# Designing a minibinder against CbiX

The starting design is a 63-residue minibinder that lays two helices against CbiX, a cobalamin biosynthesis protein from Betaproteobacteria. Every structure and outcome here is computed, and none has been confirmed by experiment.

Target sequence: MPTQHAFILFAHGARDPQWALPFRQLAESLSLRRPDCLVRLAFLELMTPSLADCVDALCADGVTEIQIVPAFMATGAHLRRDLPELVEALQLRHPGISLHVSTALGEALPVQHAMADWIAGLCVQATASSSDAIGQTSAKAANTG

Starting binder: QYNLTAAFADYVFVSILPFIIELADNGGRGEAELERKLRRQLREGAKSFERQAREMAAEEAAQ

Predicted complex (target, then binder):
Amino acid sequence: MPTQHAFILFAHGARDPQWALPFRQLAESLSLRRPDCLVRLAFLELMTPSLADCVDALCADGVTEIQIVPAFMATGAHLRRDLPELVEALQLRHPGISLHVSTALGEALPVQHAMADWIAGLCVQATASSSDAIGQTSAKAANTG
Amino acid sequence: QYNLTAAFADYVFVSILPFIIELADNGGRGEAELERKLRRQLREGAKSFERQAREMAAEEAAQ
């Protein structure tokens, strides 16, 4: 049943539709990794579809499991309250589906770990001969683990 | 109230992640095309950020 599960990447939206570009790129990458799932973009403001419209359309297509992923660096205090309320209203409107919200993308531990790994490697790439730097970085990473 | 700065921060954040991961994986090799794409994407986003900020300020002054 390839249409039973969907991801919604949820973004702020903007007046300029080109601001959707990095989120469309992420959606494409996710679709390649999960070809068994539908992947959609939805927006809080200024662009379509809204989150509500996106959920309604997926449910009309027979989707039964929806994971909402806030594509934010961090969730602001205002939205931290408003998003759960919106999702609860959508769950009540669609009582037969499973509707979940993840942490914000920038707050997910694997994303944080990827950024830390990149930072930890900077001294090797920027300053030293490749052979010495590679040996130093490997020993340093193993010792600080 | 719409938070343009937060939306731009998210745009930059999601734009940069693939570039950072590619650099860590490849030691900088083969990155010139990715760097050109990222620079263009960030430049266009920044121009748009400034334009949207001006539009919002003009609308607030008119109200």

Helix 1 supplies much of the contact. Its L4, A7, F8 and Y11 gather around target W19, its F13 and V14 meet largely nonpolar surface, and its D10 hydrogen bonds to target H12. Helix 2 reaches the same tryptophan through S48 and F49, while its R51 and E59 form salt bridges with target D16 and R15, respectively.

All edits are in the binder. Each mutant is made from, and compared with, the best design so far, called the parent sequence.

## 1. S15A

S15, in helix 1, only grazes target P22. With alanine there, the mutant is predicted to bind more weakly. A15 does rest against the proline, so the contacts do not explain the loss.

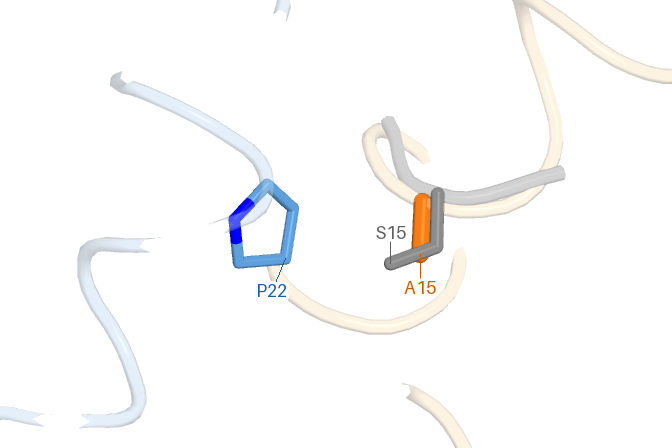
S15A beside target P22, with the old side chain in gray, the new one in orange and the target in blue. Throughout, dashed lines are the polar contacts of just the one model drawn; the text follows the consensus of the predictions, so the two can differ.

## 2. Q41Y

Q41, in helix 2, lies against target L21 and hydrogen bonds to target Q25. The tyrosine mutant is expected to be a weaker binder. Its placement is uncertain, but a bulky ring may be unable to reproduce the amide's fit.

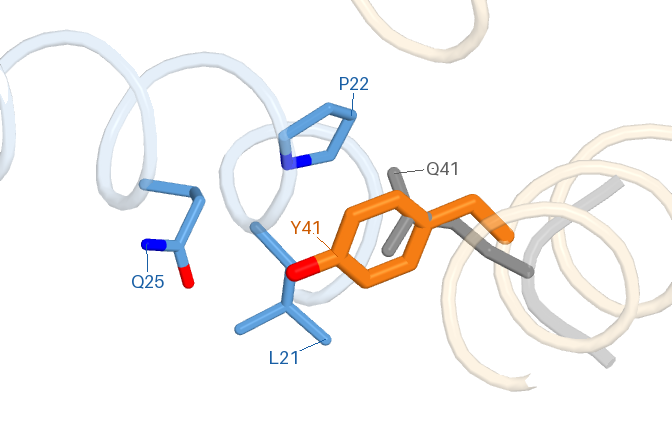
Q41Y with target L21, P22 and Q25.

## 3. Y2R+I20L

Y2, in the N-terminal loop, touches target A14, E45 and L46, while I20 in helix 1 meets target W118. Weaker binding is predicted for the pair. No reliable pose emerges, and either the lost aromatic ring or the altered branching could be responsible.

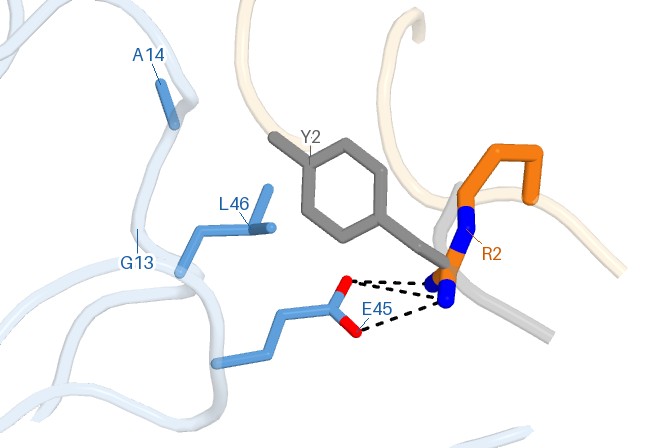
Y2R with target G13, A14, E45 and L46.

## 4. A9K+D10I

In helix 1, A9 brushes target M73. D10 sits against target F72 and hydrogen bonds to target H12 and the backbone of target M73. This mutant is predicted to bind far more weakly. Its contacts cannot be assigned with confidence. Isoleucine's side chain cannot hydrogen bond, which is a plausible cause, although the added lysine may also contribute.

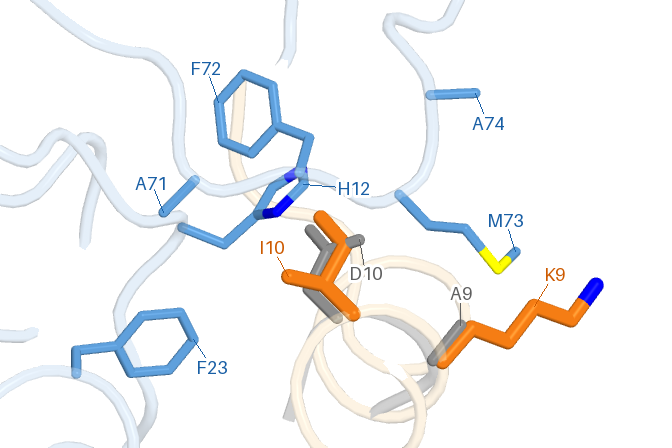
A9K+D10I laid onto the parent's pose, with target residues including H12, F72 and M73.

## 5. Y11D+M56Y

Y11 in helix 1 presses against target W19 and P22, whereas M56 in helix 2 hardly reaches target R15. A much weaker binder is expected. The pose is unresolved, but trading an aromatic ring for a charge beside nonpolar rings probably costs packing. The share due to M56Y is unknown.

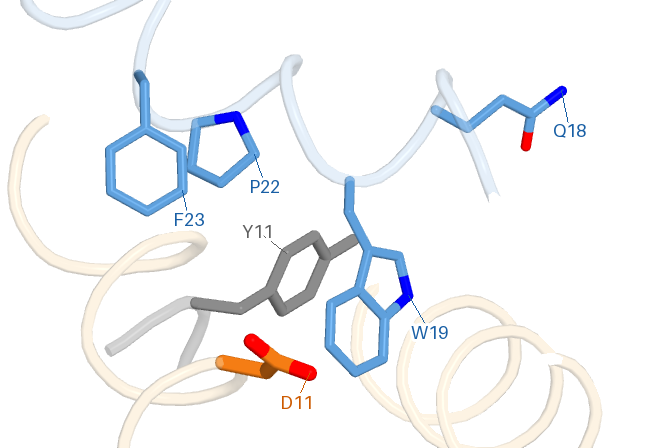
Y11D laid onto the parent's pose, with target Q18, W19, P22 and F23.

## 6. Q52E

Q52, in helix 2, makes glancing contact with target R15, D16 and W19. Predicted binding stays about the same, and the edit is not kept. E52 settles against target R15, while binder I20 loses contact with target W118, so gain and loss may cancel.

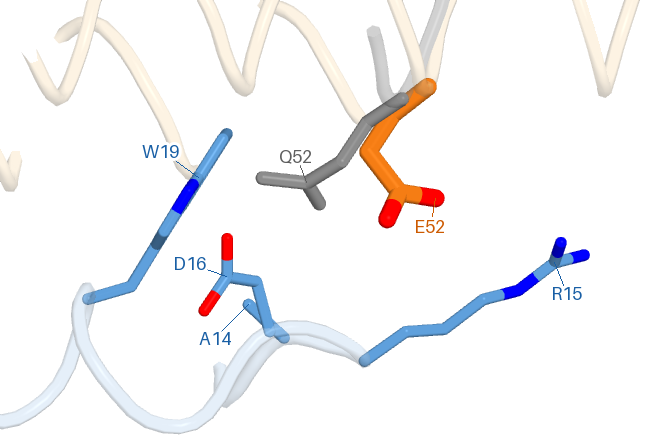
Q52E with target A14, R15, D16 and W19.

## 7. Q41E

Here Q41, the partner of target L21 and Q25, becomes an acid of similar shape. The mutant is predicted to bind more weakly and has no dependable pose. Since both tyrosine and glutamate fall short, this parent may prefer the neutral amide's particular size and hydrogen bonding.

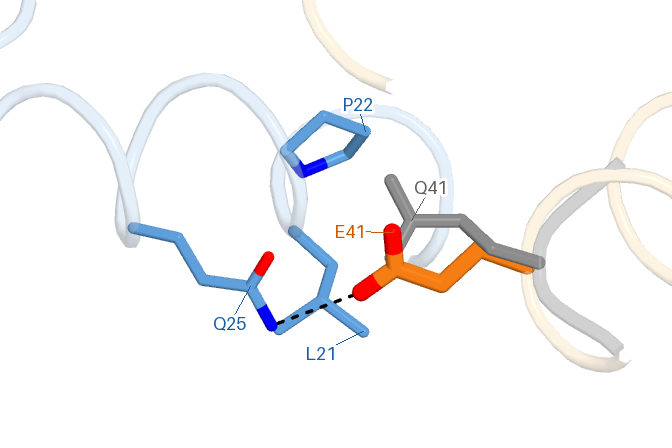
Q41E with target L21, P22 and Q25.

## 8. Q41L+M56D

Both edits lie in helix 2, where Q41 contacts target L21 and Q25 and M56 skims target R15. Together they are expected to give a far weaker binder. The new contacts are uncertain. Losing the amide fits the earlier results at position 41, but its effect cannot be separated from that of M56D.

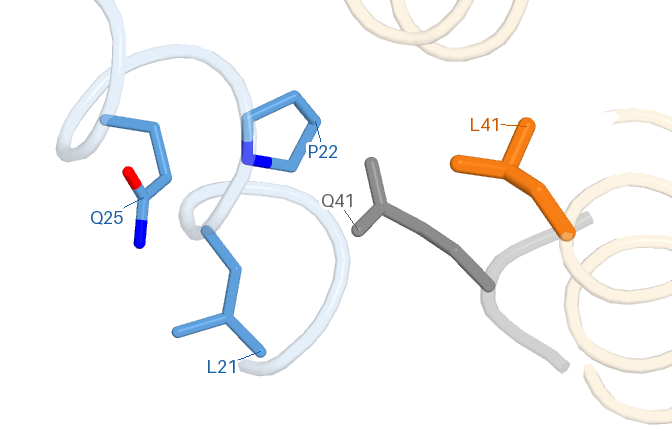
Q41L with target L21, P22 and Q25.

## 9. E31R

E31, in helix 2, has no lasting contact with the target, and arginine reverses its charge. The mutant is predicted to bind much more tightly and replaces the starting design as the parent sequence. R31 makes no steady contact either, so direct interactions do not explain the gain. An effect on overall charge or on the binder's fold is possible.

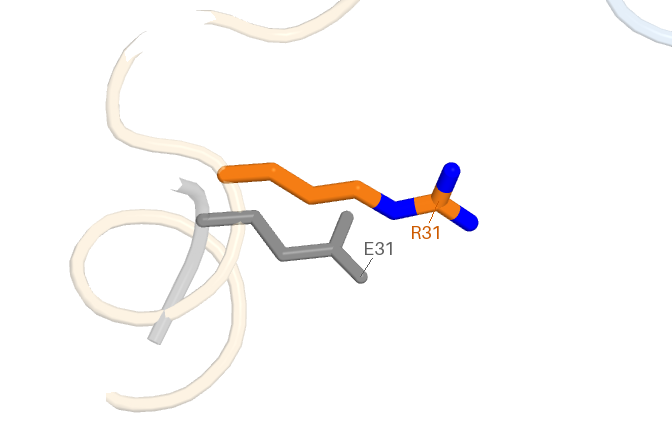
E31R, with no target residue near enough to draw.

## 10. N3D+F19A

N3, in the N-terminal loop, has no regular target partner, and F19 in helix 1 lightly touches target W118. The prediction is weaker binding. Neither new residue holds a contact. Around target W19, binder A7 gains a backbone hydrogen bond, but binder L4 loses its packing and S48 its hydrogen bond, which may be a net cost.

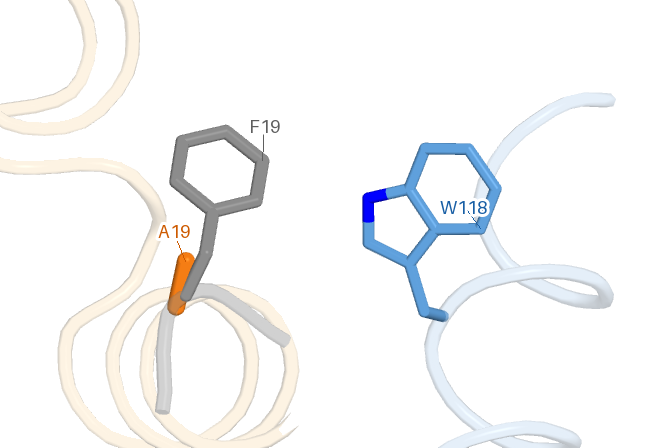
F19A beside target W118.

## 11. A6N+A7Y

In helix 1 of the parent sequence, A6 just reaches target H12, and A7 nestles against target H12 and W19. With both enlarged, the mutant is expected to be a much weaker binder. It cannot be placed reliably. Crowding is a reasonable guess, though either edit could cause it.

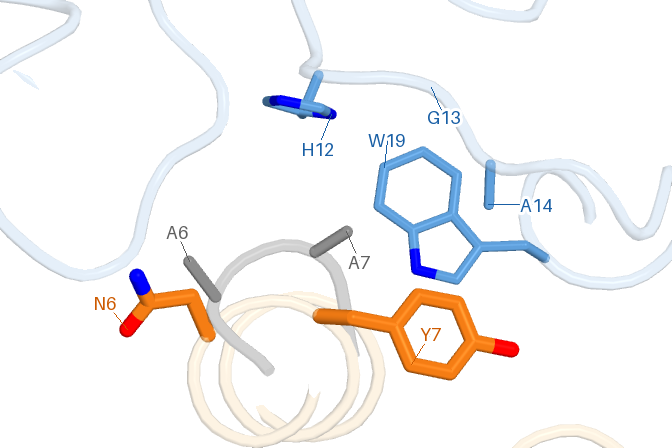
A6N+A7Y with target H12, G13, A14 and W19.

## 12. F19A

Now F19, at the edge of target W118, changes alone. This mutant is also predicted to bind more weakly. A19 has no stable contact, and binder L4's packing and S48's hydrogen bond to target W19 vanish again. Those losses therefore do not require N3D, and the phenylalanine may help seat the binder as a whole.

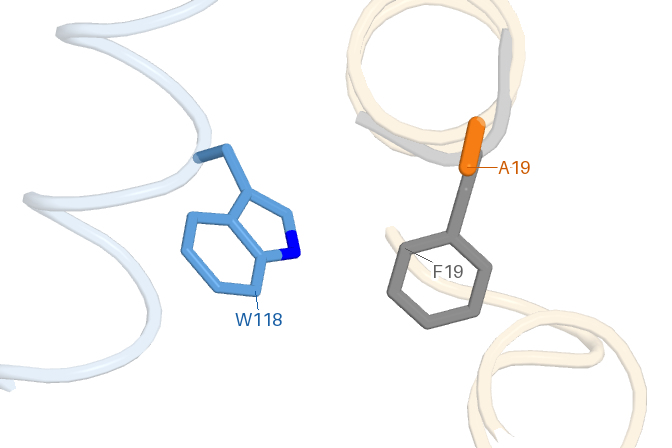
F19A as a single edit, beside target W118.

## 13. A24K

A24, late in helix 1, makes no consistent target contact. Lysine here is expected to make a weaker binder. K24 finds no steady partner either, leaving the result unexplained by contacts.

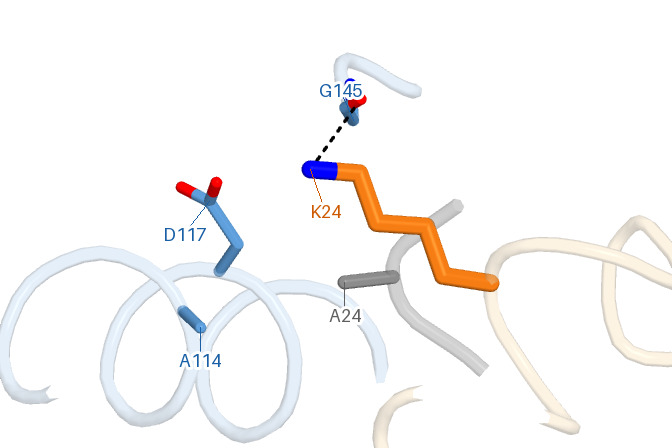
A24K with target A114, D117 and G145.

## 14. P18N+K37R

Neither P18 in helix 1 nor K37 in helix 2 steadily engages the target. Far tighter binding is predicted, and this mutant, which retains E31R, becomes the parent sequence.

N18 hydrogen bonds to target Q25 and the backbone of target P22, and lies against target Q25 and L26. R37 still has no lasting contact. Removing proline may also regularize the helix, since proline lacks a backbone NH. This points toward P18N, but neither edit is tested alone.

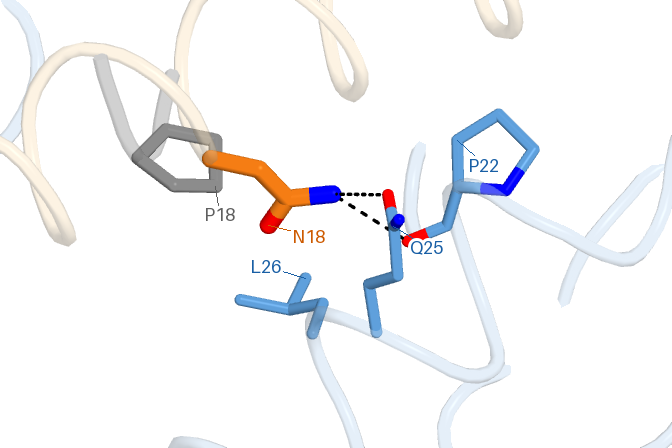
P18N with target P22, Q25 and L26.

## 15. F49I+Q52Y

In helix 2, F49 leans on target W19, and Q52 now touches target R15 and hydrogen bonds to its backbone. The double mutant is predicted to bind far more weakly. Both new residues keep those partners, but the backbone bond disappears. Binder L4's packing and S48's hydrogen bond to target W19 also go, as does binder N18's packing against target Q25. The pair seems to disturb the fit widely.

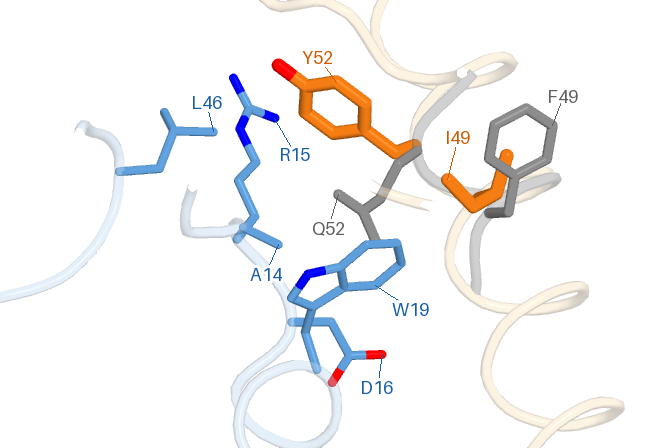
F49I+Q52Y with target A14, R15, D16, W19 and L46.

## 16. G45M

G45, in helix 2, scarcely contacts target W19. Predicted binding is essentially unchanged, so the parent sequence stays. M45 covers target Q18 and W19, and binder A7, F13 and F49 gain interactions. However, binder L4 and F8 lose target W19, and binder N18 loses target L26. Methionine appears to trade some contacts for others.

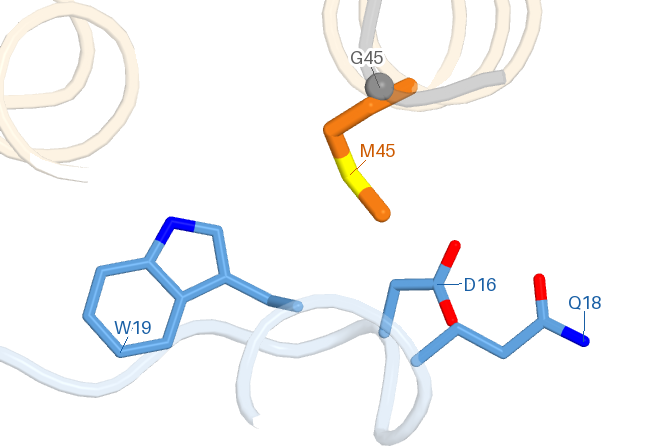
G45M with target D16, Q18 and W19.

## The final design and what the target favors

The best design is mutant 14, carrying P18N+E31R+K37R. It has a confidently modelled interface and is predicted to bind far more tightly than the starting design.

Final binder: QYNLTAAFADYVFVSILNFIIELADNGGRGRAELERRLRRQLREGAKSFERQAREMAAEEAAQ

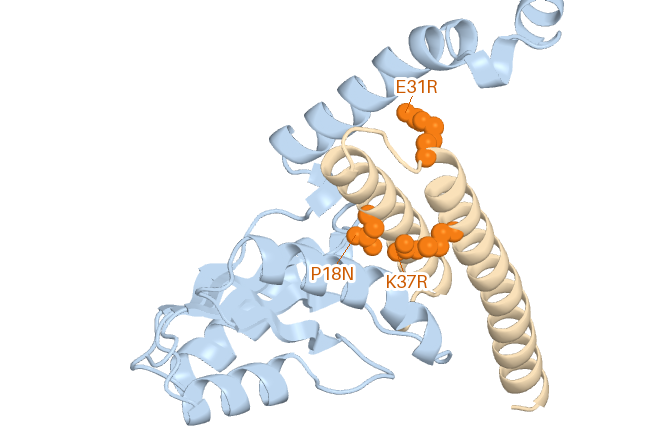
The final complex, with the target in pale blue, the binder in pale orange and side chains that differ from the start as orange spheres.

The predictions favor a binder that surrounds target W19 with nonpolar and aromatic side chains, here L4, a small A7, F8, Y11 and F49. Binder F13 and V14 extend this packing across target F72, M73, P22 and F23. Binder F19 and I20 cover target W118, and binder Y2 lies against target E45 and L46.

Polar side chains complete the modelled fit. Binder D10 hydrogen bonds to target H12 and M73, binder N18 to target P22 and Q25, and binder S48 to target D16 and W19. Target R15 receives a backbone hydrogen bond from binder Q52 and salt bridges from binder E55 and E59.

The predictions also favor arginine at binder position 31 and N18 together with R37. Glutamine is preferred at 41, though it is tested only before N18 takes over the bond to target Q25. Single edits argue against S15A, F19A and A24K, despite little or no contact at those sites. Paired edits, which assign blame less surely, warn against enlarging the binder's A6 and A7, removing the hydrogen bonds of its D10 or Q52, and giving up its rings at Y2, Y11 or F49.